Side-chain recognition between a nanobody and a bacterial UPF0246 protein

A surface that mixes exposed leucines with lysine, arginine and polar loops poses an awkward problem: a binder has to cover the nonpolar groups without stripping water from charges that it cannot pair. The site studied here, on the bacterial UPF0246 protein CML72_05885, was of this kind. All structures and outcomes were computed predictions, untested by experiment.

The target sequence was: MLLIISPAKKLDFSPIEIKNKLSNPIFQKDASTLASVASKLSKSELGQLMSISEKLADLNFKRFQNFKTNPEKISSKAAAFAFNGDTYIGLNISEFSELDLNFSQKHLRILSGLYGLLRPLDIIQPYRLEMGSHLKNKRGNDLYDFWSNTISEQINLDLKGFKSQKIINLASLEYSKVINKKIVNVDMISPHFLEEKNGNLKNISFFSKKARGSMARFIIKNKIIDHSEINNFNYDRYSFNPALSSELKPVFTRKSIS

The starting nanobody was: EVQLVESGGGLVQPGGSLTLSCAASGFTELPDILAWYRQAPGKKRELVAGVDTKGISHYMDSVKGRFTISRDNAKNSVYLQMNSLRAEDTAVYYCAALVFIPLDNADMYWGQGTLVTVSS

Computed backbone of the complex, before any changes:
Amino acid sequence: MLLIISPAKKLDFSPIEIKNKLSNPIFQKDASTLASVASKLSKSELGQLMSISEKLADLNFKRFQNFKTNPEKISSKAAAFAFNGDTYIGLNISEFSELDLNFSQKHLRILSGLYGLLRPLDIIQPYRLEMGSHLKNKRGNDLYDFWSNTISEQINLDLKGFKSQKIINLASLEYSKVINKKIVNVDMISPHFLEEKNGNLKNISFFSKKARGSMARFIIKNKIIDHSEINNFNYDRYSFNPALSSELKPVFTRKSIS
Amino acid sequence: EVQLVESGGGLVQPGGSLTLSCAASGFTELPDILAWYRQAPGKKRELVAGVDTKGISHYMDSVKGRFTISRDNAKNSVYLQMNSLRAEDTAVYYCAALVFIPLDNADMYWGQGTLVTVSS
């Protein structure tokens, strides 16, 4: 069984000690190719590409100029500790034991516009490049064209040898869209996290992003390898609602506070 | 325009039976879930039953074995067969549809409600 999550725009590269063995990104060469393409853009062109402020465009211009194929350890960090967004608040990886990190390295994957598919302990450099970016490249007009079937083929390789041939999809549509379901033909279980008020159900982006991270944490902390056990998820006041669920779309609800 | 229209409510004696119907229209794709909710006077709205596109159904404990939910995908309709009715089943019954658009987003649609009164 694999778990798939989104990356984050917010980063934290402050130093951390990790006892577990770190790894290099599977697609470091492709990441260097994309970084080279992005490094040819002006600050203004980067700002337009990613719809970001002038300050963020300047920062990311410098990041792409300084991107290394063989980075020094001081300039890089394990991916799951470097990403610092809402999903990663829910994941709370700083509380993971060595056994939790070993399980995560085997079962957790992070989608990335620049790196394609990351393991939690893959060392990355600071970047911003959303999967939905229209970065023209030699393989096409955007990153979906660039990655083509590469990520999907790697997911199939990573599934080999698992007893459970399932994917728990905890990524946003922007990122999970890179997966070609004709190639990855195993069931993709896509949990939904909804706020209930007076019987009405609503997705609130901040809460659902955090809940996806909390679900990943729940699976990892409990070493869950059978997808049916995710229905026991009860973090952050969520509970499974069978009457609102389908086989591939389990629904978790909580009452809105107010 | 999306519409959910309930029918089949009315007055029935305890132990009696009633069938509620709901016609859904204006959806571009079949709703992922069709459901019945109810609201008794002075109480909160509660989920009664739900059914997915494959006909797999789930029920609240108090109606299990007495109520049956079903859907007809060709007509985009959902039904609630209510048997062995009790006074505590008296409520306004609402049809609801849940649509996942995209995977991490959801919309919920409601009918106007139909009154079911269980009384001697």

Residues were numbered sequentially along each chain, not by an antibody scheme. Each step made one swap in the parent sequence, the best design up to that point.

The first step changed Phe100 to Leu in CDR3, the nanobody's third binding loop, where the ring had rested against the target's His192, Lys249 and Val251. Predicted affinity rose sharply, and the swap was kept. Leucine retained those neighbors and added a backbone hydrogen bond to Lys249, while the backbone of binder Ile101 bonded to His192. Binder Tyr37 and Leu103 also reached target Gly199 and Asn169, respectively. The smaller side chain probably let the loop settle closer.

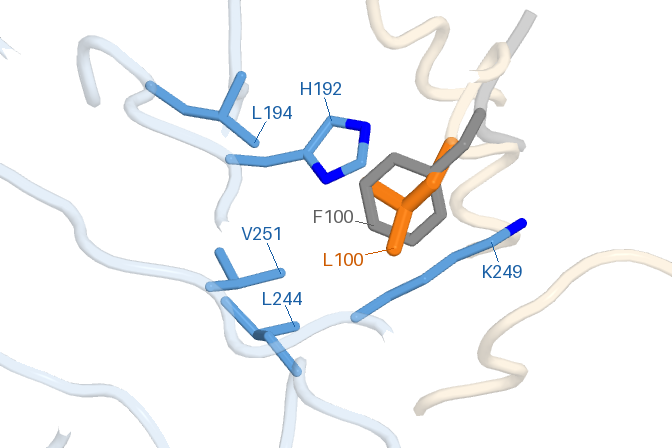
Phe100 to Leu, with the old side chain gray, the new one orange, and target His192, Leu194, Leu244, Lys249 and Val251 blue. Dashes in these pictures mark polar contacts in a single prediction; the text counts only contacts that most of the models share.

Next came Ile101 to Pro, at a residue that met target His192 through its backbone. The swap was predicted to be neutral and was not kept. Proline preserved the hydrogen bond, which suggested that the side chain mattered little.

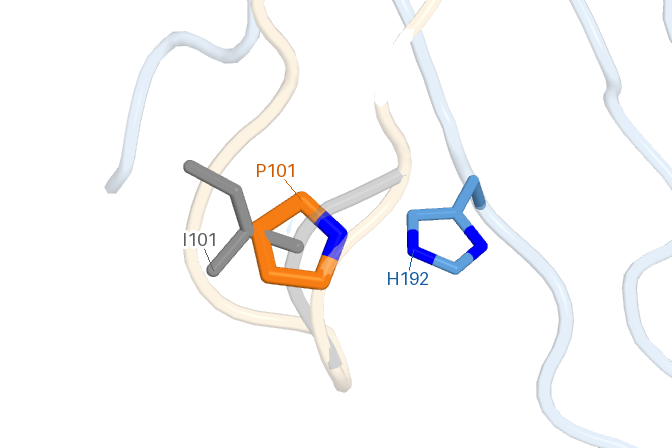
Ile101 to Pro beside target His192.

Leu103 to Met altered a side chain lying against target Asn169 and Ser190. Predicted affinity held level, and leucine stayed. Methionine shifted to target Ser172 and Leu173 but kept a backbone hydrogen bond to Arg212, apparently trading one set of contacts for a comparable one.

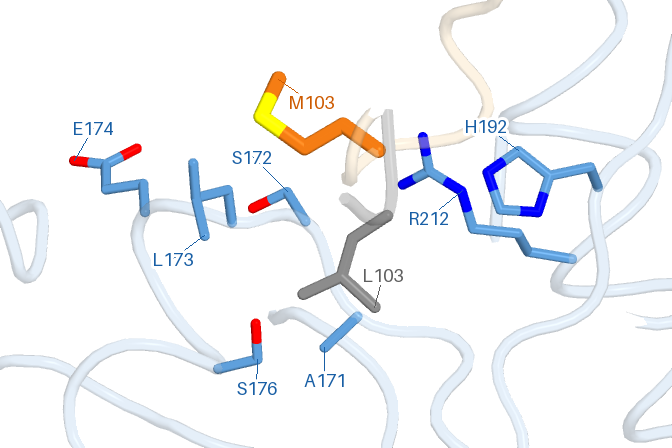
Leu103 to Met near target Ser172, Leu173, His192 and Arg212.

In CDR2, Val51 to Phe enlarged a residue that only grazed target Ala243. By the model, this variant was far less likely to bind, and it was dropped. It could not be placed reliably on the target, so no contacts explained the loss, although the ring may have disturbed the nanobody's own packing.

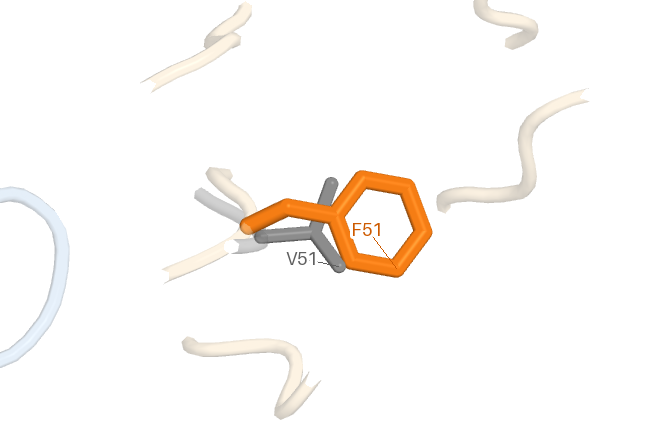
Val51 to Phe, with no target residue near enough to be drawn.

Asp32 to Gly removed a CDR1 carboxylate that formed a salt bridge with target Lys249. The change was predicted to be deleterious, and aspartate remained. Glycine made no lasting contact, so the missing charge pair was the likely cost.

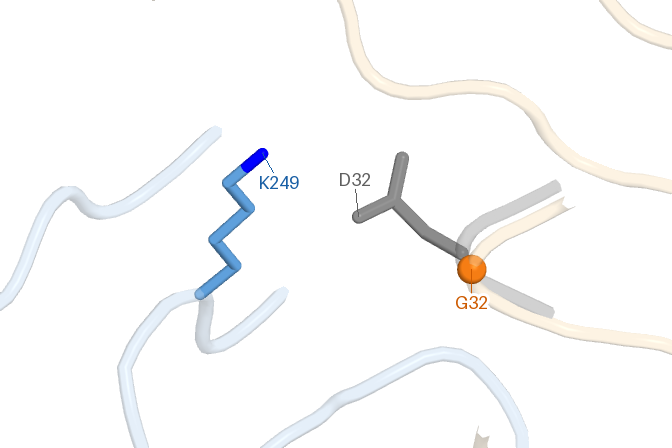
Asp32 to Gly opposite target Lys249.

Leu100 to Val shortened the side chain resting on target His192, Lys249 and Val251. Predicted affinity fell, and leucine was retained. Valine kept the backbone bond and the first two neighbors but no longer reached Val251. Given the result with phenylalanine, the position seemed to suit an intermediate size, or a chain branching farther from the backbone than valine's.

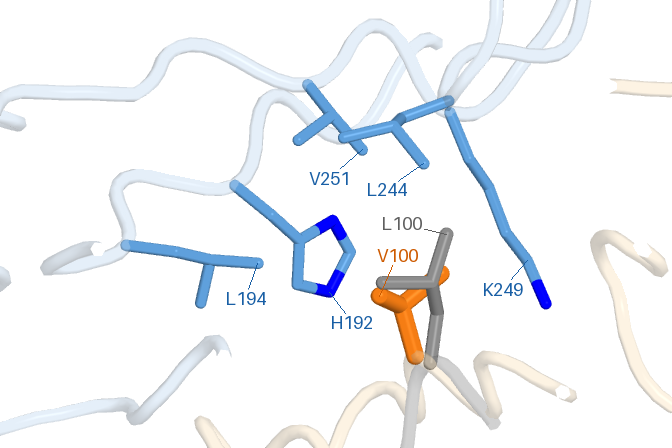
Leu100 to Val among target His192, Lys249 and Val251.

Pro102 to Asp replaced a CDR3 residue that just brushed target Leu173. This swap was predicted to be beneficial and entered the parent sequence. Aspartate lay more fully against Leu173, and binder Leu103 gained contact with target His192 and Arg212 and a backbone hydrogen bond to Asn203. In exchange, binder Leu100 left Val251, Ile101 lost its bond to His192, and Asp104 lost its bond to the Leu173 backbone. Removing the proline ring may have freed the loop to seat Leu103 better.

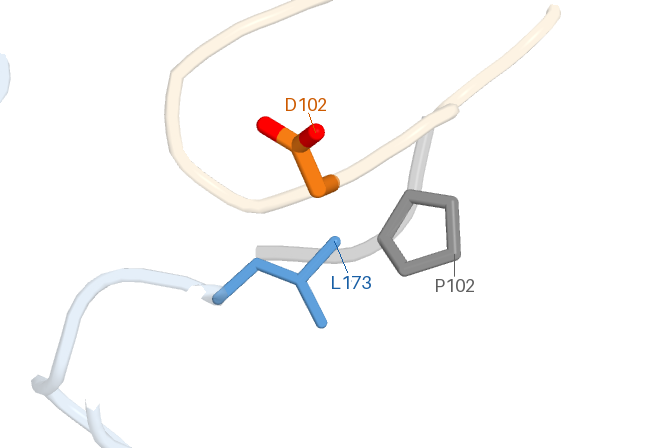
Pro102 to Asp next to target Leu173.

Asn105 to Arg put a positive charge where there had been only slight contact with target Asn203. It was predicted to be tolerated, without gain, and was set aside. Arginine merely skimmed target Leu173 and Asn203, as might be expected at a peripheral position. Binder Leu100 lost its backbone bond to Lys249 at no evident cost.

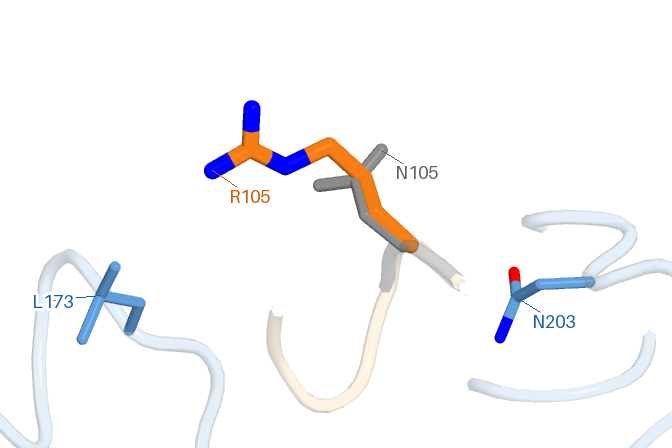
Asn105 to Arg near target Leu173 and Asn203.

Asp52 to Glu lengthened a CDR2 acid that leaned on target Ser246. The model found binding about as likely as before, and the parent sequence stood. Glutamate touched the same serine, so there was apparently room for the extra methylene but no use for it.

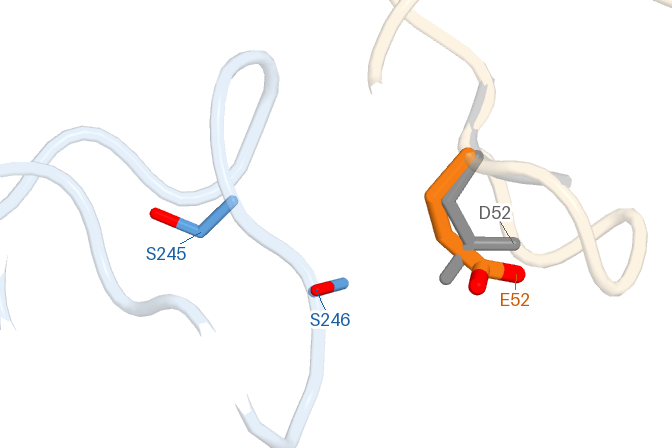
Asp52 to Glu beside target Ser245 and Ser246.

The next step was Leu103 to Asp. This leucine now lay among target Asn169, Leu170, Ala171, Ser190, His192 and Arg212, with backbone bonds to Asn203 and Arg212. The swap was predicted to be damaging and was discarded. Aspartate moved to target Ser172 and Leu173, hydrogen bonding to the latter's backbone. New contacts by binder Leu100, Ile101 and Asp104 did not compensate, probably because a short, strongly hydrated side chain could not replace leucine's nonpolar surface.

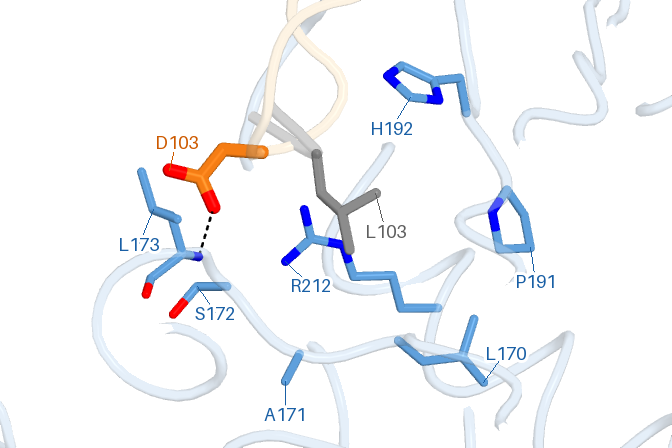
Leu103 to Asp among target Ala171, Ser172, Leu173, His192 and Arg212.

Asp104 to Glu extended the acid paired with target Arg212. Predicted affinity was essentially unchanged, so aspartate stayed. The salt bridge survived, and extra contacts from binder Asp32, Leu100 and Asp102 brought no net advantage. The arginine seemed able to meet a carboxylate at either length.

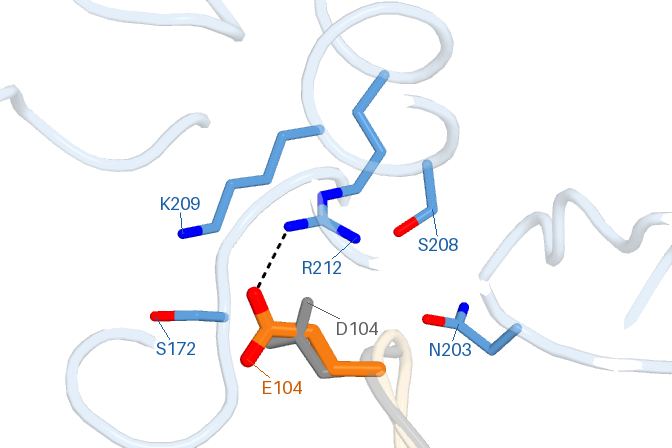
Asp104 to Glu near target Ser208, Lys209 and Arg212.

Gly50 to Phe introduced a ring in CDR2, where glycine had made glancing contact with target Ala243. Predicted affinity fell steeply, and glycine was kept. No dependable arrangement of the complex emerged, leaving crowding as a plausible but unconfirmed cause.

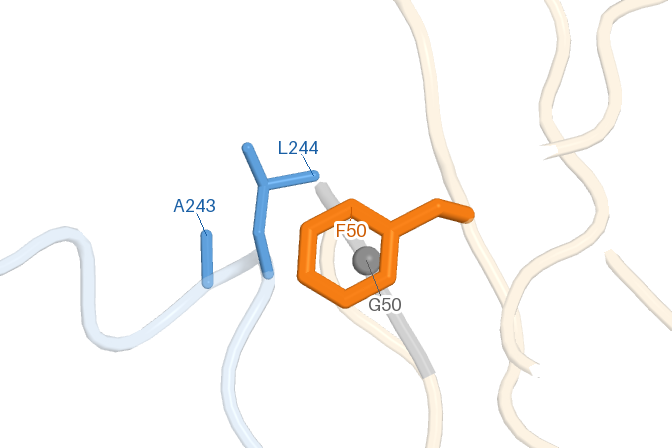
Gly50 to Phe facing target Ala243 and Leu244.

Leu103 to Tyr placed an aromatic side chain where leucine had nestled between the target's Asn169 to Ala171 stretch, Ser190, His192 and Arg212. It was predicted to be strongly deleterious and went no further. Tyrosine touched Ala171, Ser172 and Arg212 and bonded to the Ser172 backbone, but leucine's other contacts and backbone bonds were gone. New backbone bonds from binder Asp102 and Asp104 did not offset this. The rigid ring probably fitted poorly where flexible aliphatic chains had been accommodated.

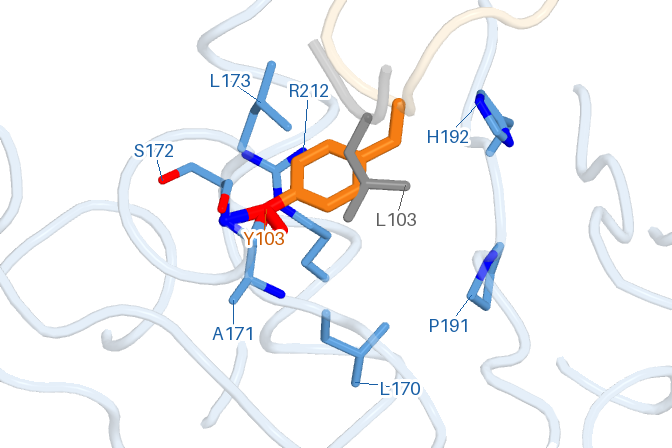
Leu103 to Tyr among target Ala171, Ser172, His192 and Arg212.

Met108 to Gln changed a CDR3 residue lying across target Asn200 and Leu201. The predicted effect was neutral, and methionine remained. Glutamine still touched Leu201 and hydrogen bonded to the target backbone at Gly199 and Leu201. Binder Asp32, Leu100 and Asp102 gained contacts, while Ala106 and Trp110 lost some packing, and these changes may simply have cancelled.

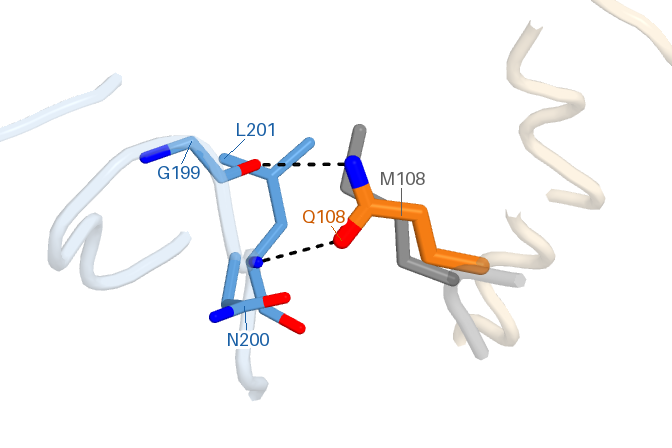
Met108 to Gln against target Gly199, Asn200 and Leu201.

Asp104 to His replaced the acidic partner of target Arg212 with an imidazole. The variant was less likely to bind, by the model, and was not adopted. Histidine touched target Ser172 and Lys209 and hydrogen bonded to Arg212, but a largely neutral ring was presumably a poorer match for that charge.

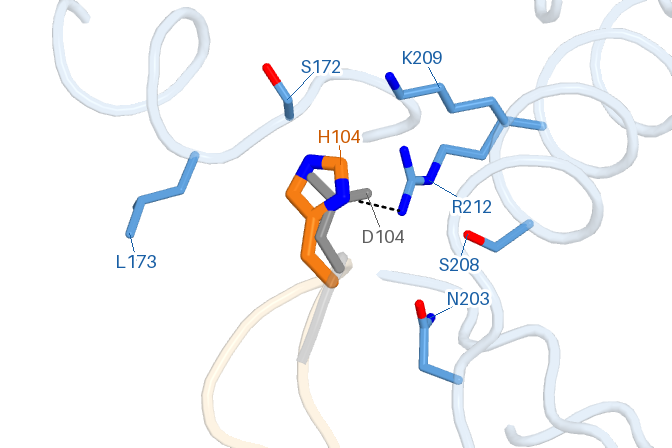
Asp104 to His near target Ser172, Lys209 and Arg212.

Asp104 to Gly removed the same salt-bridging side chain altogether. Predicted affinity fell, leaving the parent sequence in place. Glycine only grazed target His192, Leu194 and Asn203, and binder Leu103 lost its contact with His192 and its bond to Asn203. Together with the glutamate and histidine results, this pointed to negative charge as the useful feature.

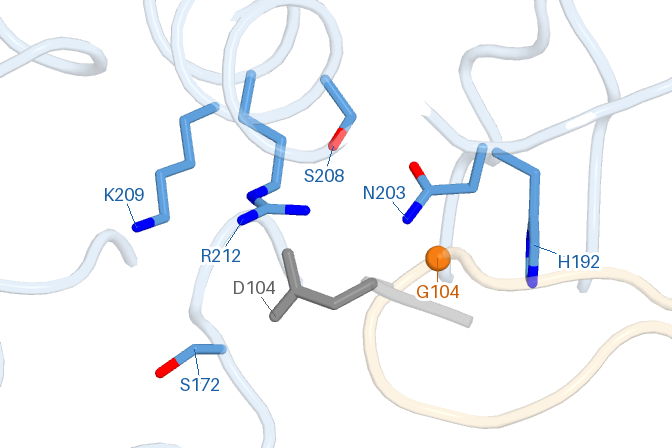
Asp104 to Gly near target His192, Asn203 and Arg212.

Gly50 to Met set a flexible chain where glycine had scarcely met target Ala243. The swap was predicted to be severely damaging and was rejected. Methionine did contact target Ala243 and Leu244, but binder Ile33 parted from target Ser245, and binder Tyr37 from Gly199. As with phenylalanine, added bulk may have wedged the surfaces apart.

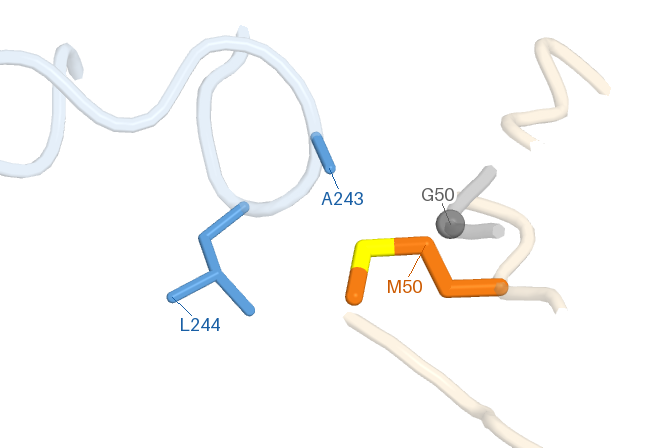
Gly50 to Met facing target Ala243 and Leu244.

The best design overall carried Phe100 to Leu and Pro102 to Asp, and by the model it was far more likely to bind than the start. Its sequence was: EVQLVESGGGLVQPGGSLTLSCAASGFTELPDILAWYRQAPGKKRELVAGVDTKGISHYMDSVKGRFTISRDNAKNSVYLQMNSLRAEDTAVYYCAALVLIDLDNADMYWGQGTLVTVSS

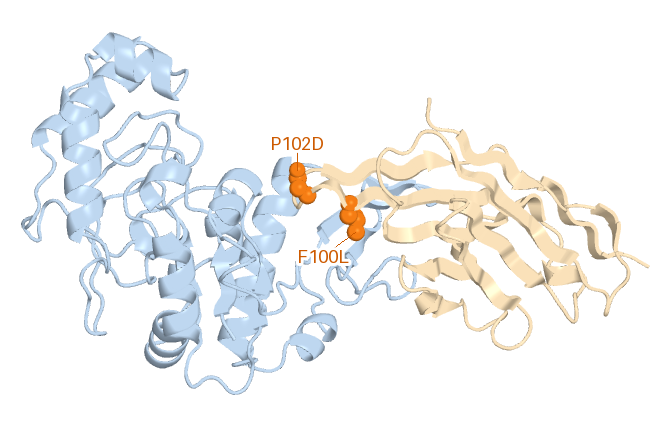
The whole final complex, with the target pale blue, the binder pale orange, and the changed side chains Leu100 and Asp102 as orange spheres.

For this target, the predictions favored a CDR3 with medium-sized aliphatic side chains: Leu100 against target His192 and Lys249, and Leu103 between Asn169, His192 and Arg212, with aspartate preferred to proline at binder position 102. They also favored acids at binder positions 32 and 104, paired with target Lys249 and Arg212. Binder Ile33, Leu47, His58, Leu98 and Trp110 covered the target segments around Leu244 and Asn200 but were never varied, while positions 52, 101, 105 and 108 each accepted the one alternative tried. The changes to avoid, by the model, were loss of either salt bridge, valine at 100, aspartate at 103 and, above all, aromatic rings at those two positions or added bulk at 50 and 51.